Scientist: The target is a LuxR-type helix-turn-helix domain from an unclassified Rhizobium, possibly one domain of a longer protein; domains of this family typically bind DNA. The binder is a nanobody of 124 residues.
Target sequence: MPRDDLCPISKRNLEVINWLSHGKSAAETAEIMGISRFTVHRHIRTAMDRLGTSKAVSVVARALREGWIQ
Starting nanobody: DVQLVESGGGLVHPGGSLRLSCAASGRTFSTDLMGWFRQAPGKDREFVAAILLLLDDTYYADSVQGRFTISRDNDKNSVYLQMNSLKPEDTAVYYCAAARDPTGGEPESVYRYWGRGTQVTVSS

Co-folded model of the target and the binder:
Amino acid sequence: MPRDDLCPISKRNLEVINWLSHGKSAAETAEIMGISRFTVHRHIRTAMDRLGTSKAVSVVARALREGWIQ
Amino acid sequence: DVQLVESGGGLVHPGGSLRLSCAASGRTFSTDLMGWFRQAPGKDREFVAAILLLLDDTYYADSVQGRFTISRDNDKNSVYLQMNSLKPEDTAVYYCAAARDPTGGEPESVYRYWGRGTQVTVSS
Repeated sequence: MPRDDLCPISKRNLEVINWLSHGKSAAETAEIMGISRFTVHRHIRTAMDRLGTSKAVSVVARALREGWIQ
Repeated sequence: DVQLVESGGGLVHPGGSLRLSCAASGRTFSTDLMGWFRQAPGKDREFVAAILLLLDDTYYADSVQGRFTISRDNDKNSVYLQMNSLKPEDTAVYYCAAARDPTGGEPESVYRYWGRGTQVTVSS
């Protein structure tokens, strides 16, 4: 199911969510992506706001259900 | 709005330990960042430690790394600072602070809500 052009969150948001779904911490994700921990958390907050959820785990679950990440 | 109340300060000998608590009250939808700052007499207030609440991600000033541990109580919207191996240089008023948006995390200006502080004195 193609999701990129219908996905309501950004590609950078999805990169963060993808690393979290593979068990990486925020700190590990930040190192992998070459950004600060605070930026990682901003991506998560932005995704949560965009999807109307109150929990980071819900973003991951939604992204998996929608096929935006693997 | 969030109101923050610190407790647990006191007098301790060098090498000792203290645990500070910060209770957040009032109705909050999301406070993504909570942290601790300290101010010694005659010095600027400085960052000590913070926790990014979405994933419980913690970070510390170099001067306290390995000696202090920040943690939180998920049910009570409270954070703690366990301070071990205390030194006279740790003597300060310790302030709890909180921000809704964690962007930039260490600068004082990121934190919108502040407690009134609790005194920690490390002295022989």
Where does the nanobody sit, and what holds it there?

Colleague: It sits on a helical surface of the target made of L20, A26, R37, F38, H41, R42, I44, R45, M48 and A56. That surface is a greasy patch edged with positive charge. Both chains are numbered sequentially, so the nanobody positions don't follow an antibody numbering scheme.

Most of the modelled contacts come from the binder's CDR2. L52 lies against the target's F38 and H41, L54 against H41, I44, R45 and M48, and L55 against A26 and I44. D57 forms a salt bridge with R37, T58 makes a hydrogen bond to R37 through its backbone, and Y59 covers F38. From CDR1, D32 forms a salt bridge with R45, and S30 makes a hydrogen bond to the same arginine.

Scientist: How far can I trust the outcomes?

Colleague: The structures and the effects on binding are all computed, and however plausible they look, none of them has been measured. The starting design is the first reference, and a mutant replaces it only if it is predicted to bind better.

Scientist: Start in the binder's CDR3, with G105->D. Claim: this mutant and the reference bind the target about equally. True or false?

Colleague: False; the mutant is predicted to bind worse, so the reference stays. G105 has only a slight contact with the target's F38, and with D105 the model finds no reliable placement. Glycine has no side chain, so a likely reason is that this spot has little room for one.

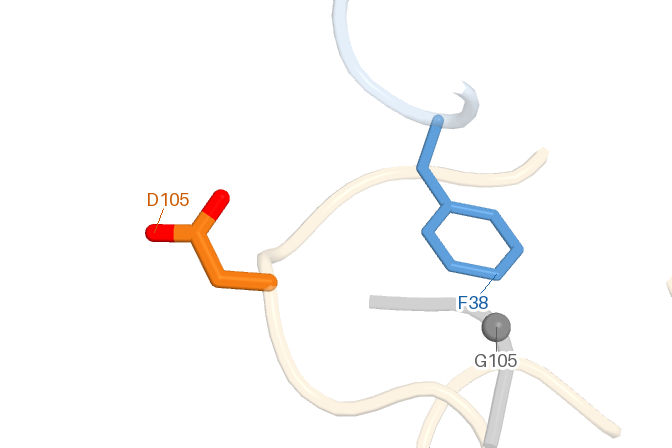
G105->D, laid onto the earlier design's pose, with the old residue in gray, the new one in orange and the target's F38 in blue. The close-ups each come from a single predicted structure, whose polar contacts are dashed; the discussion ignores those that don't recur across predictions.

Scientist: Next, S30->Q in CDR1. Would you be able to tell me whether it damages the interface between this binder and the target?

Colleague: No, the predictions suggest binding holds at about the same level, and the reference is unchanged. S30 makes a hydrogen bond to the target's R45, while Q30 keeps no lasting contact. The inference is that this hydrogen bond contributes little, perhaps because D32 already holds R45 with a full charge.

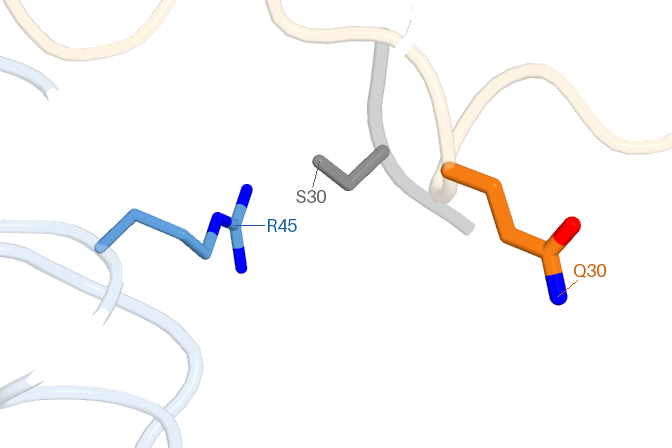
S30->Q, shown beside the target's R45.

Scientist: Now CDR2, with L55->G. In terms of binding, is the mutant an improvement or a regression over the reference?

Colleague: A regression, by prediction, and the reference stays in place. L55 rests against the target's A26 and I44, both greasy. G55 has no side chain to offer them, and the model can't place the mutant reliably. The probable cause is the loss of that hydrophobic contact.

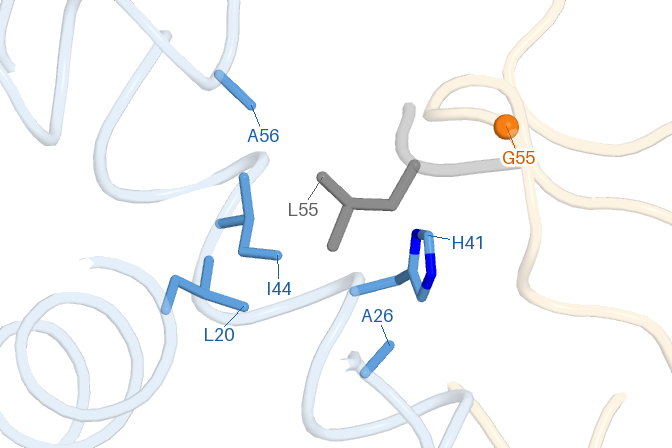
L55->G, laid onto the earlier design's pose, near the target's L20, A26, H41, I44 and A56.

Scientist: One position earlier, L54->E. Classify its effect on interface affinity: enhancing, neutral or detrimental?

Colleague: Detrimental, according to the model, so it isn't carried forward. L54 touches the target's H41, I44, R45 and M48, and E54 has no dependable pose. R45 might look like a partner for a glutamate, but I44 and M48 are greasy, and burying a charge against them is probably costly.

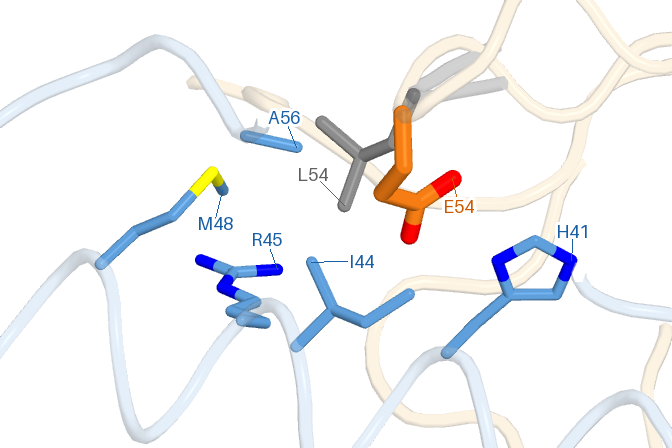
L54->E, with the target's H41, I44, R45, M48 and A56.

Scientist: Back to position 55, this time L55->S. Sort it into one of three bins: stronger binder, weaker binder or no change.

Colleague: Weaker binder, as predicted, and the reference doesn't move. The leucine's contacts with the target's A26 and I44 are again replaced by a pose the model can't settle. Serine is small and polar, so it likely can't supply the greasy surface those two residues meet in L55.

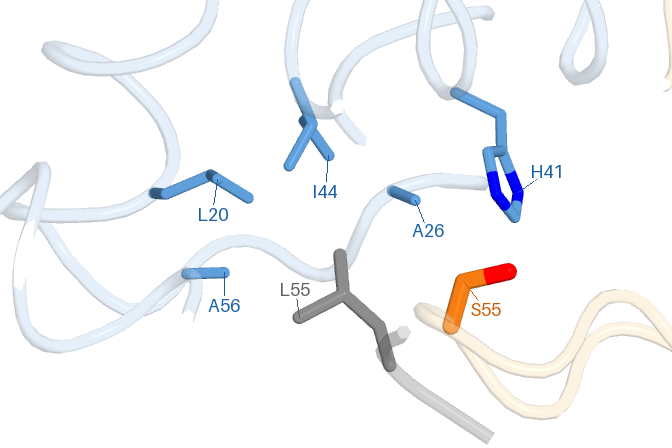
L55->S, among the target's L20, A26, H41, I44 and A56.

Scientist: Before I put D32->Q, in CDR1, on the order sheet, tell me: does it hurt binding to the target?

Colleague: Yes, binding is expected to suffer, and D32 is kept. D32 forms a salt bridge with the target's R45. Glutamine is polar but uncharged, so it can't form one, and no trustworthy pose emerges for Q32. Losing the charge pair is the likeliest explanation.

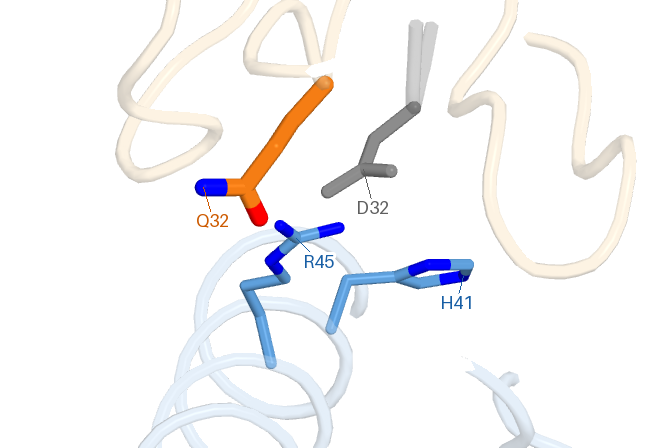
D32->Q, next to the target's H41 and R45.

Scientist: Over to CDR3 for T103->D. Claim: the mutant and the reference bind the target about equally. True or false?

Colleague: True, about equally, as far as the model can tell, so the reference remains. T103 only grazes the target's F38 and R42, while D103 forms a salt bridge with R42. The contacts alone would suggest a gain, and they don't explain why none is predicted. A new salt bridge evidently isn't enough by itself.

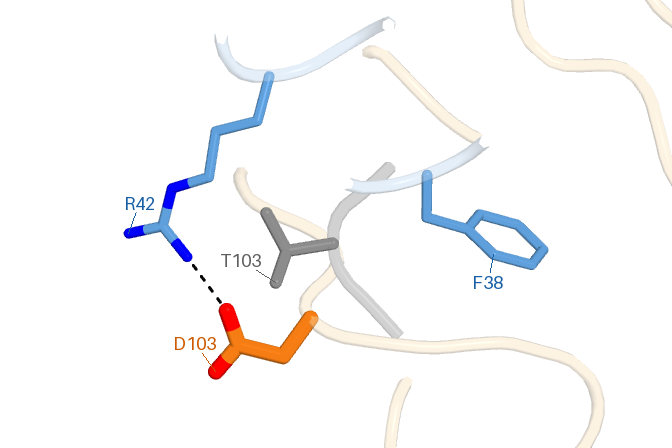
T103->D, with the target's F38 and R42.

Scientist: D57 is the CDR2 residue facing R37. Would you be able to tell me whether D57->P damages the interface?

Colleague: Yes, binding likely suffers in the model, and D57 stays. The aspartate lies against the target's R37 and forms a salt bridge with it. Proline has no charge to pair with the arginine, which probably accounts for the loss. The model has no firm pose for P57.

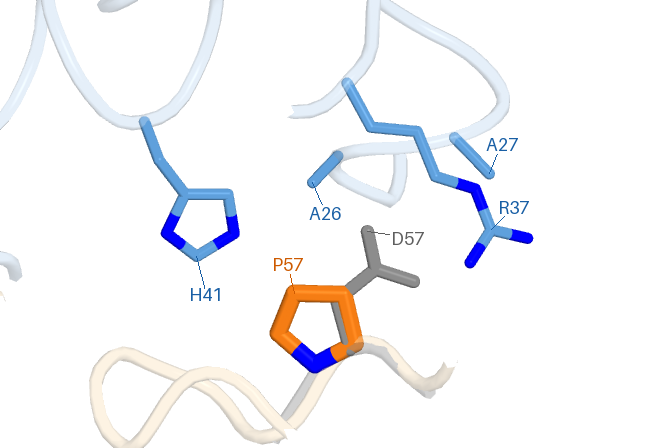
D57->P, laid onto the earlier design's pose, near the target's A26, A27, R37 and H41.

Scientist: Return to position 105 with the opposite charge, G105->R. Is this mutant an improvement or a regression over the reference?

Colleague: A regression, the predictions say, and the glycine is retained. Its slight contact with the target's F38 gives way to an arginine that can't be placed with confidence. Since D105 is also predicted to be worse, the sign of the charge is probably not the issue. The size of any side chain here fits both results better.

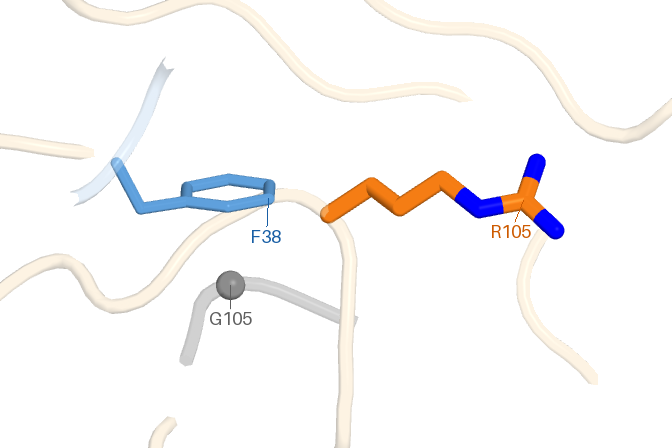
G105->R, laid onto the earlier design's pose, beside the target's F38.

Scientist: And D57->N, which keeps nearly the same size and shape? Classify its effect on interface affinity: enhancing, neutral or detrimental?

Colleague: Detrimental, on the computed ranking, so the reference still has D57. Asparagine resembles aspartate closely but is neutral, so it can't keep the salt bridge with the target's R37, and N57 has no reliable pose. This comparison points to the negative charge itself as what matters here.

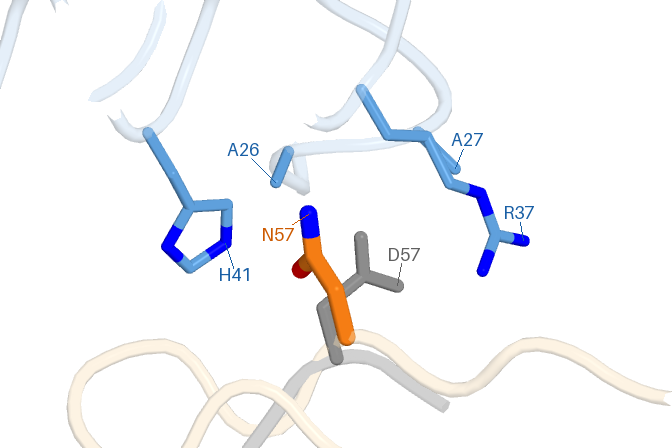
D57->N, laid onto the earlier design's pose, with the target's A26, A27, R37 and H41.

Scientist: P102->R puts a positive charge in CDR3. Which bin: stronger binder, weaker binder or no change?

Colleague: Weaker binder, in the model's estimate, and the proline is kept. P102 makes only light contact with the target's F38 and H41, and R102 gets no convincing placement. This face of the target already carries several arginines, so repulsion between like charges is a reasonable guess.

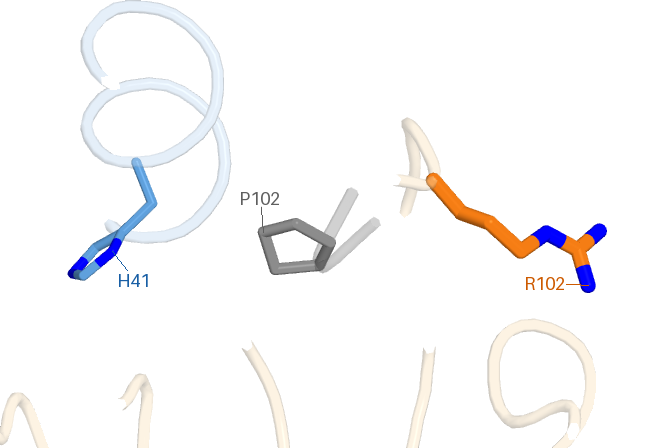
P102->R, laid onto the earlier design's pose, near the target's H41.

Scientist: Before I put Y59->L, at the end of the CDR2 contacts, on the order sheet, tell me: does it hurt binding to the target?

Colleague: No, it's actually predicted to help, and this mutant becomes the reference. Y59 lies against the target's F38. L59 keeps that contact and adds one with R37. A smaller, wholly greasy side chain seems to suit this spot better than a tyrosine with its polar hydroxyl.

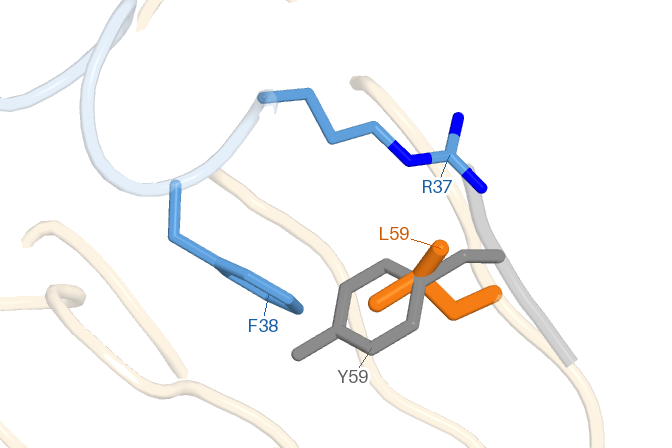
Y59->L, with the target's R37 and F38.

Scientist: So the reference now carries L59. On that background, take D57->G. Claim: the mutant and the reference bind the target about equally. True or false?

Colleague: False; the mutant is predicted to bind far worse, and the reference holds. In this background D57 touches the target's R37 and H41 and keeps its salt bridge with R37. Glycine has neither charge nor side chain, and the model can't fix a pose for it. Proline, asparagine and glycine all lack the negative charge, and all three are predicted to lose binding.

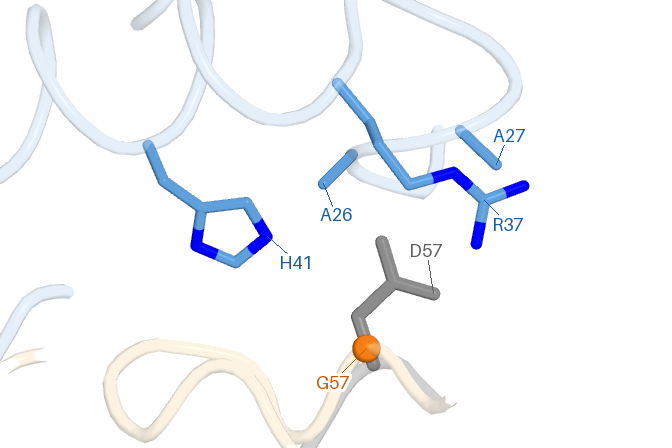
D57->G, near the target's A26, A27, R37 and H41.

Scientist: Next in CDR3 is G104->D, right beside the sensitive G105. Can you tell me whether it damages the interface?

Colleague: No, it likely benefits binding, by prediction, and the mutant becomes the new reference. The contacts don't explain why, because G104 and D104 both make only a slight contact with the target's F38. A negative charge near an arginine-rich surface might help in a general way, but T103->D makes an actual salt bridge and is predicted to be neutral, so that idea stays tentative.

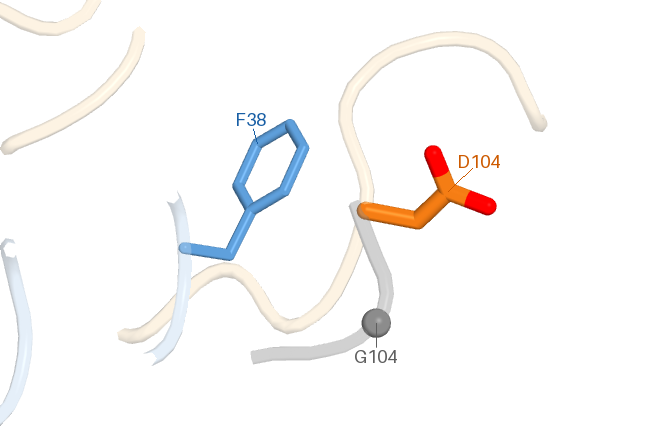
G104->D, beside the target's F38.

Scientist: The reference now has L59 and D104. If L59->Y puts the starting residue back at position 59, is that an improvement or a regression?

Colleague: A regression, as modelled, so L59 stays. The target's F38 remains covered, but position 59 loses its contact with R37. Elsewhere, L52 picks up R37 and D101 gains a salt bridge with R42, while L55 loses I44. Those gains apparently don't compensate. The result agrees with the earlier swap at this position, where leucine is also favored over tyrosine.

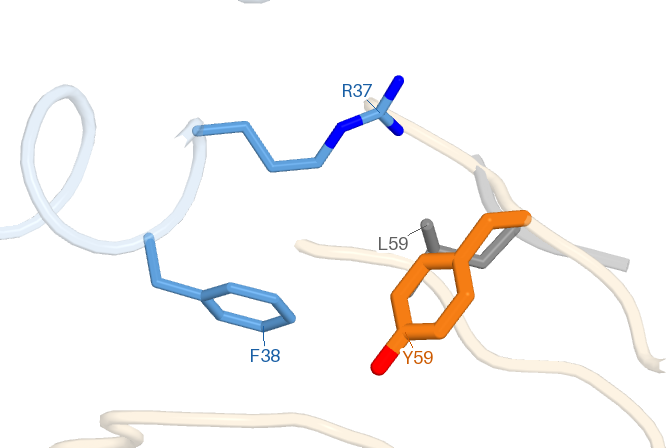
L59->Y, with the target's R37 and F38.

Scientist: Position 55 again, now with a large aromatic, L55->Y. Enhancing, neutral or detrimental for interface affinity?

Colleague: Strongly detrimental, the model predicts, and the reference keeps its leucine. In this reference L55 touches the target's L20, A26, H41 and I44. Y55 keeps L20, A26 and I44 and adds A56, but drops H41. Nearby, L54 gains H41 and D57 loses it. The number of contacts hardly changes, so they don't account for so large a drop. Tyrosine's extra bulk and polar hydroxyl may fit poorly in a greasy site.

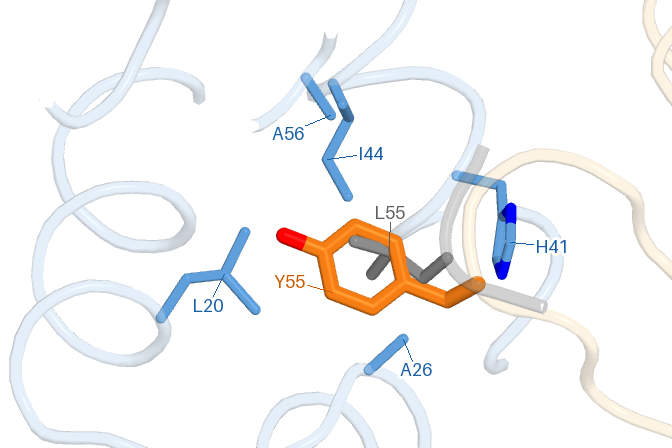
L55->Y, among the target's L20, A26, H41, I44 and A56.

Scientist: L54->I is a much subtler change, from one greasy side chain to another of equal size. Stronger binder, weaker binder or no change?

Colleague: Stronger binder, by prediction, and this mutant takes over as the reference. L54 touches the target's I44, R45 and M48 in this background. I54 keeps all three and adds H41. Isoleucine stays hydrophobic but branches differently, and that shape may match the surface slightly more closely.

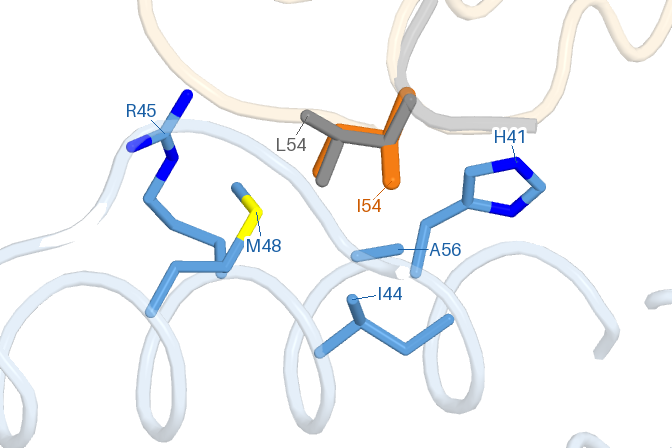
L54->I, with the target's H41, I44, R45, M48 and A56.

Scientist: The reference now carries I54, L59 and D104. Before I put the same kind of swap next door, L55->I, on the order sheet, tell me: does it hurt binding?

Colleague: Yes, binding is predicted to suffer badly, so L55 is retained. The leucine meets the target's A26, H41 and I44, while I55 keeps A26 and H41 but loses I44. Greasiness and size are the same, so the shape of the side chain is the likely difference. Leucine seems to reach I44 where isoleucine doesn't.

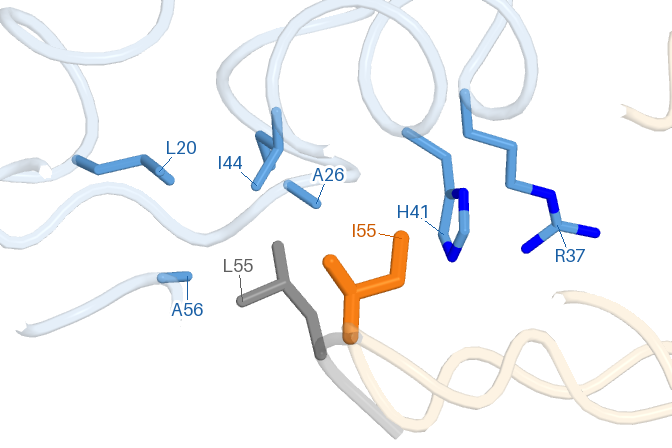
L55->I, near the target's L20, A26, R37, H41, I44 and A56.

Scientist: L55->Y was asked about before I54 was in place. On the present reference, claim: the mutant and the reference bind the target about equally. True or false?

Colleague: False; the mutant is again predicted to bind far worse, and the reference is unchanged. L55's contacts with the target's A26, H41 and I44 give way to a tyrosine that the model can't position reliably. Having I54 next door doesn't rescue it, which fits the idea that the site is a poor match for a bulky, partly polar ring.

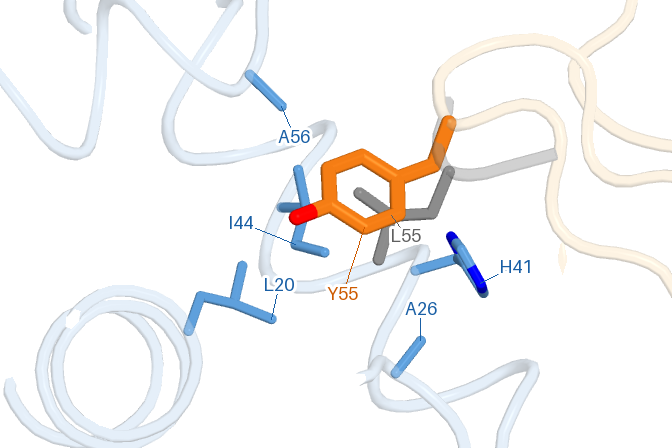
L55->Y on the I54 background, with the target's L20, A26, H41, I44 and A56.

Scientist: Which design stands at the end?

Colleague: The L54->I mutant, which combines Y59->L, G104->D and L54->I. It is predicted to bind far better than the starting design, though the model is only moderately confident in its interface.
Final design: DVQLVESGGGLVHPGGSLRLSCAASGRTFSTDLMGWFRQAPGKDREFVAAILLILDDTLYADSVQGRFTISRDNDKNSVYLQMNSLKPEDTAVYYCAAARDPTDGEPESVYRYWGRGTQVTVSS

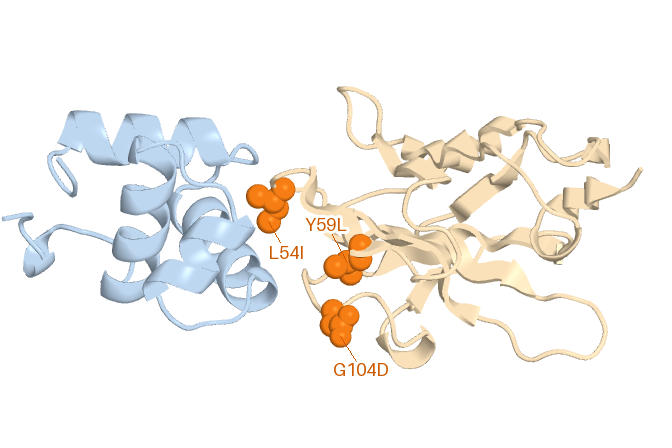
The whole final complex, with the target in pale blue, the binder in pale orange and the side chains that differ from the start as orange spheres.

Scientist: What does this target want from a binder, then?

Colleague: The predictions favor a greasy CDR2 ridge flanked by negative charges. At the center, position 55 calls for leucine, which meets the target's A26, H41 and I44. Glycine, serine, isoleucine and tyrosine are all predicted to be worse there, so both greasiness and shape seem to count. Position 54 also needs a hydrophobic side chain, with isoleucine favored over leucine and glutamate disfavored. L52, never varied here, lies against F38 and H41. At position 59, leucine over F38 is preferred to tyrosine in both comparisons.

The charges belong at the edges. D57 pairs with the target's R37 and D32 with R45, and every neutral replacement tried at either position is predicted to weaken binding.

CDR3 calls for more caution. G105 is best left alone, since both aspartate and arginine are disfavored there. P102 touches H41 and R42 in the final model and makes a backbone hydrogen bond to R42, and arginine in its place is predicted to hurt. Aspartate is favored at 104 for reasons the contacts don't show, yet at 103 it makes a salt bridge and changes little.

Scientist: So what should I avoid?

Colleague: The predictions argue against placing charge or small polar groups in the greasy center, removing the aspartates that face R37 and R45, and adding positive charge at position 102. They also warn against judging a mutation by its contacts alone: S30->Q loses a hydrogen bond at no predicted cost, and T103->D gains a salt bridge with no predicted benefit.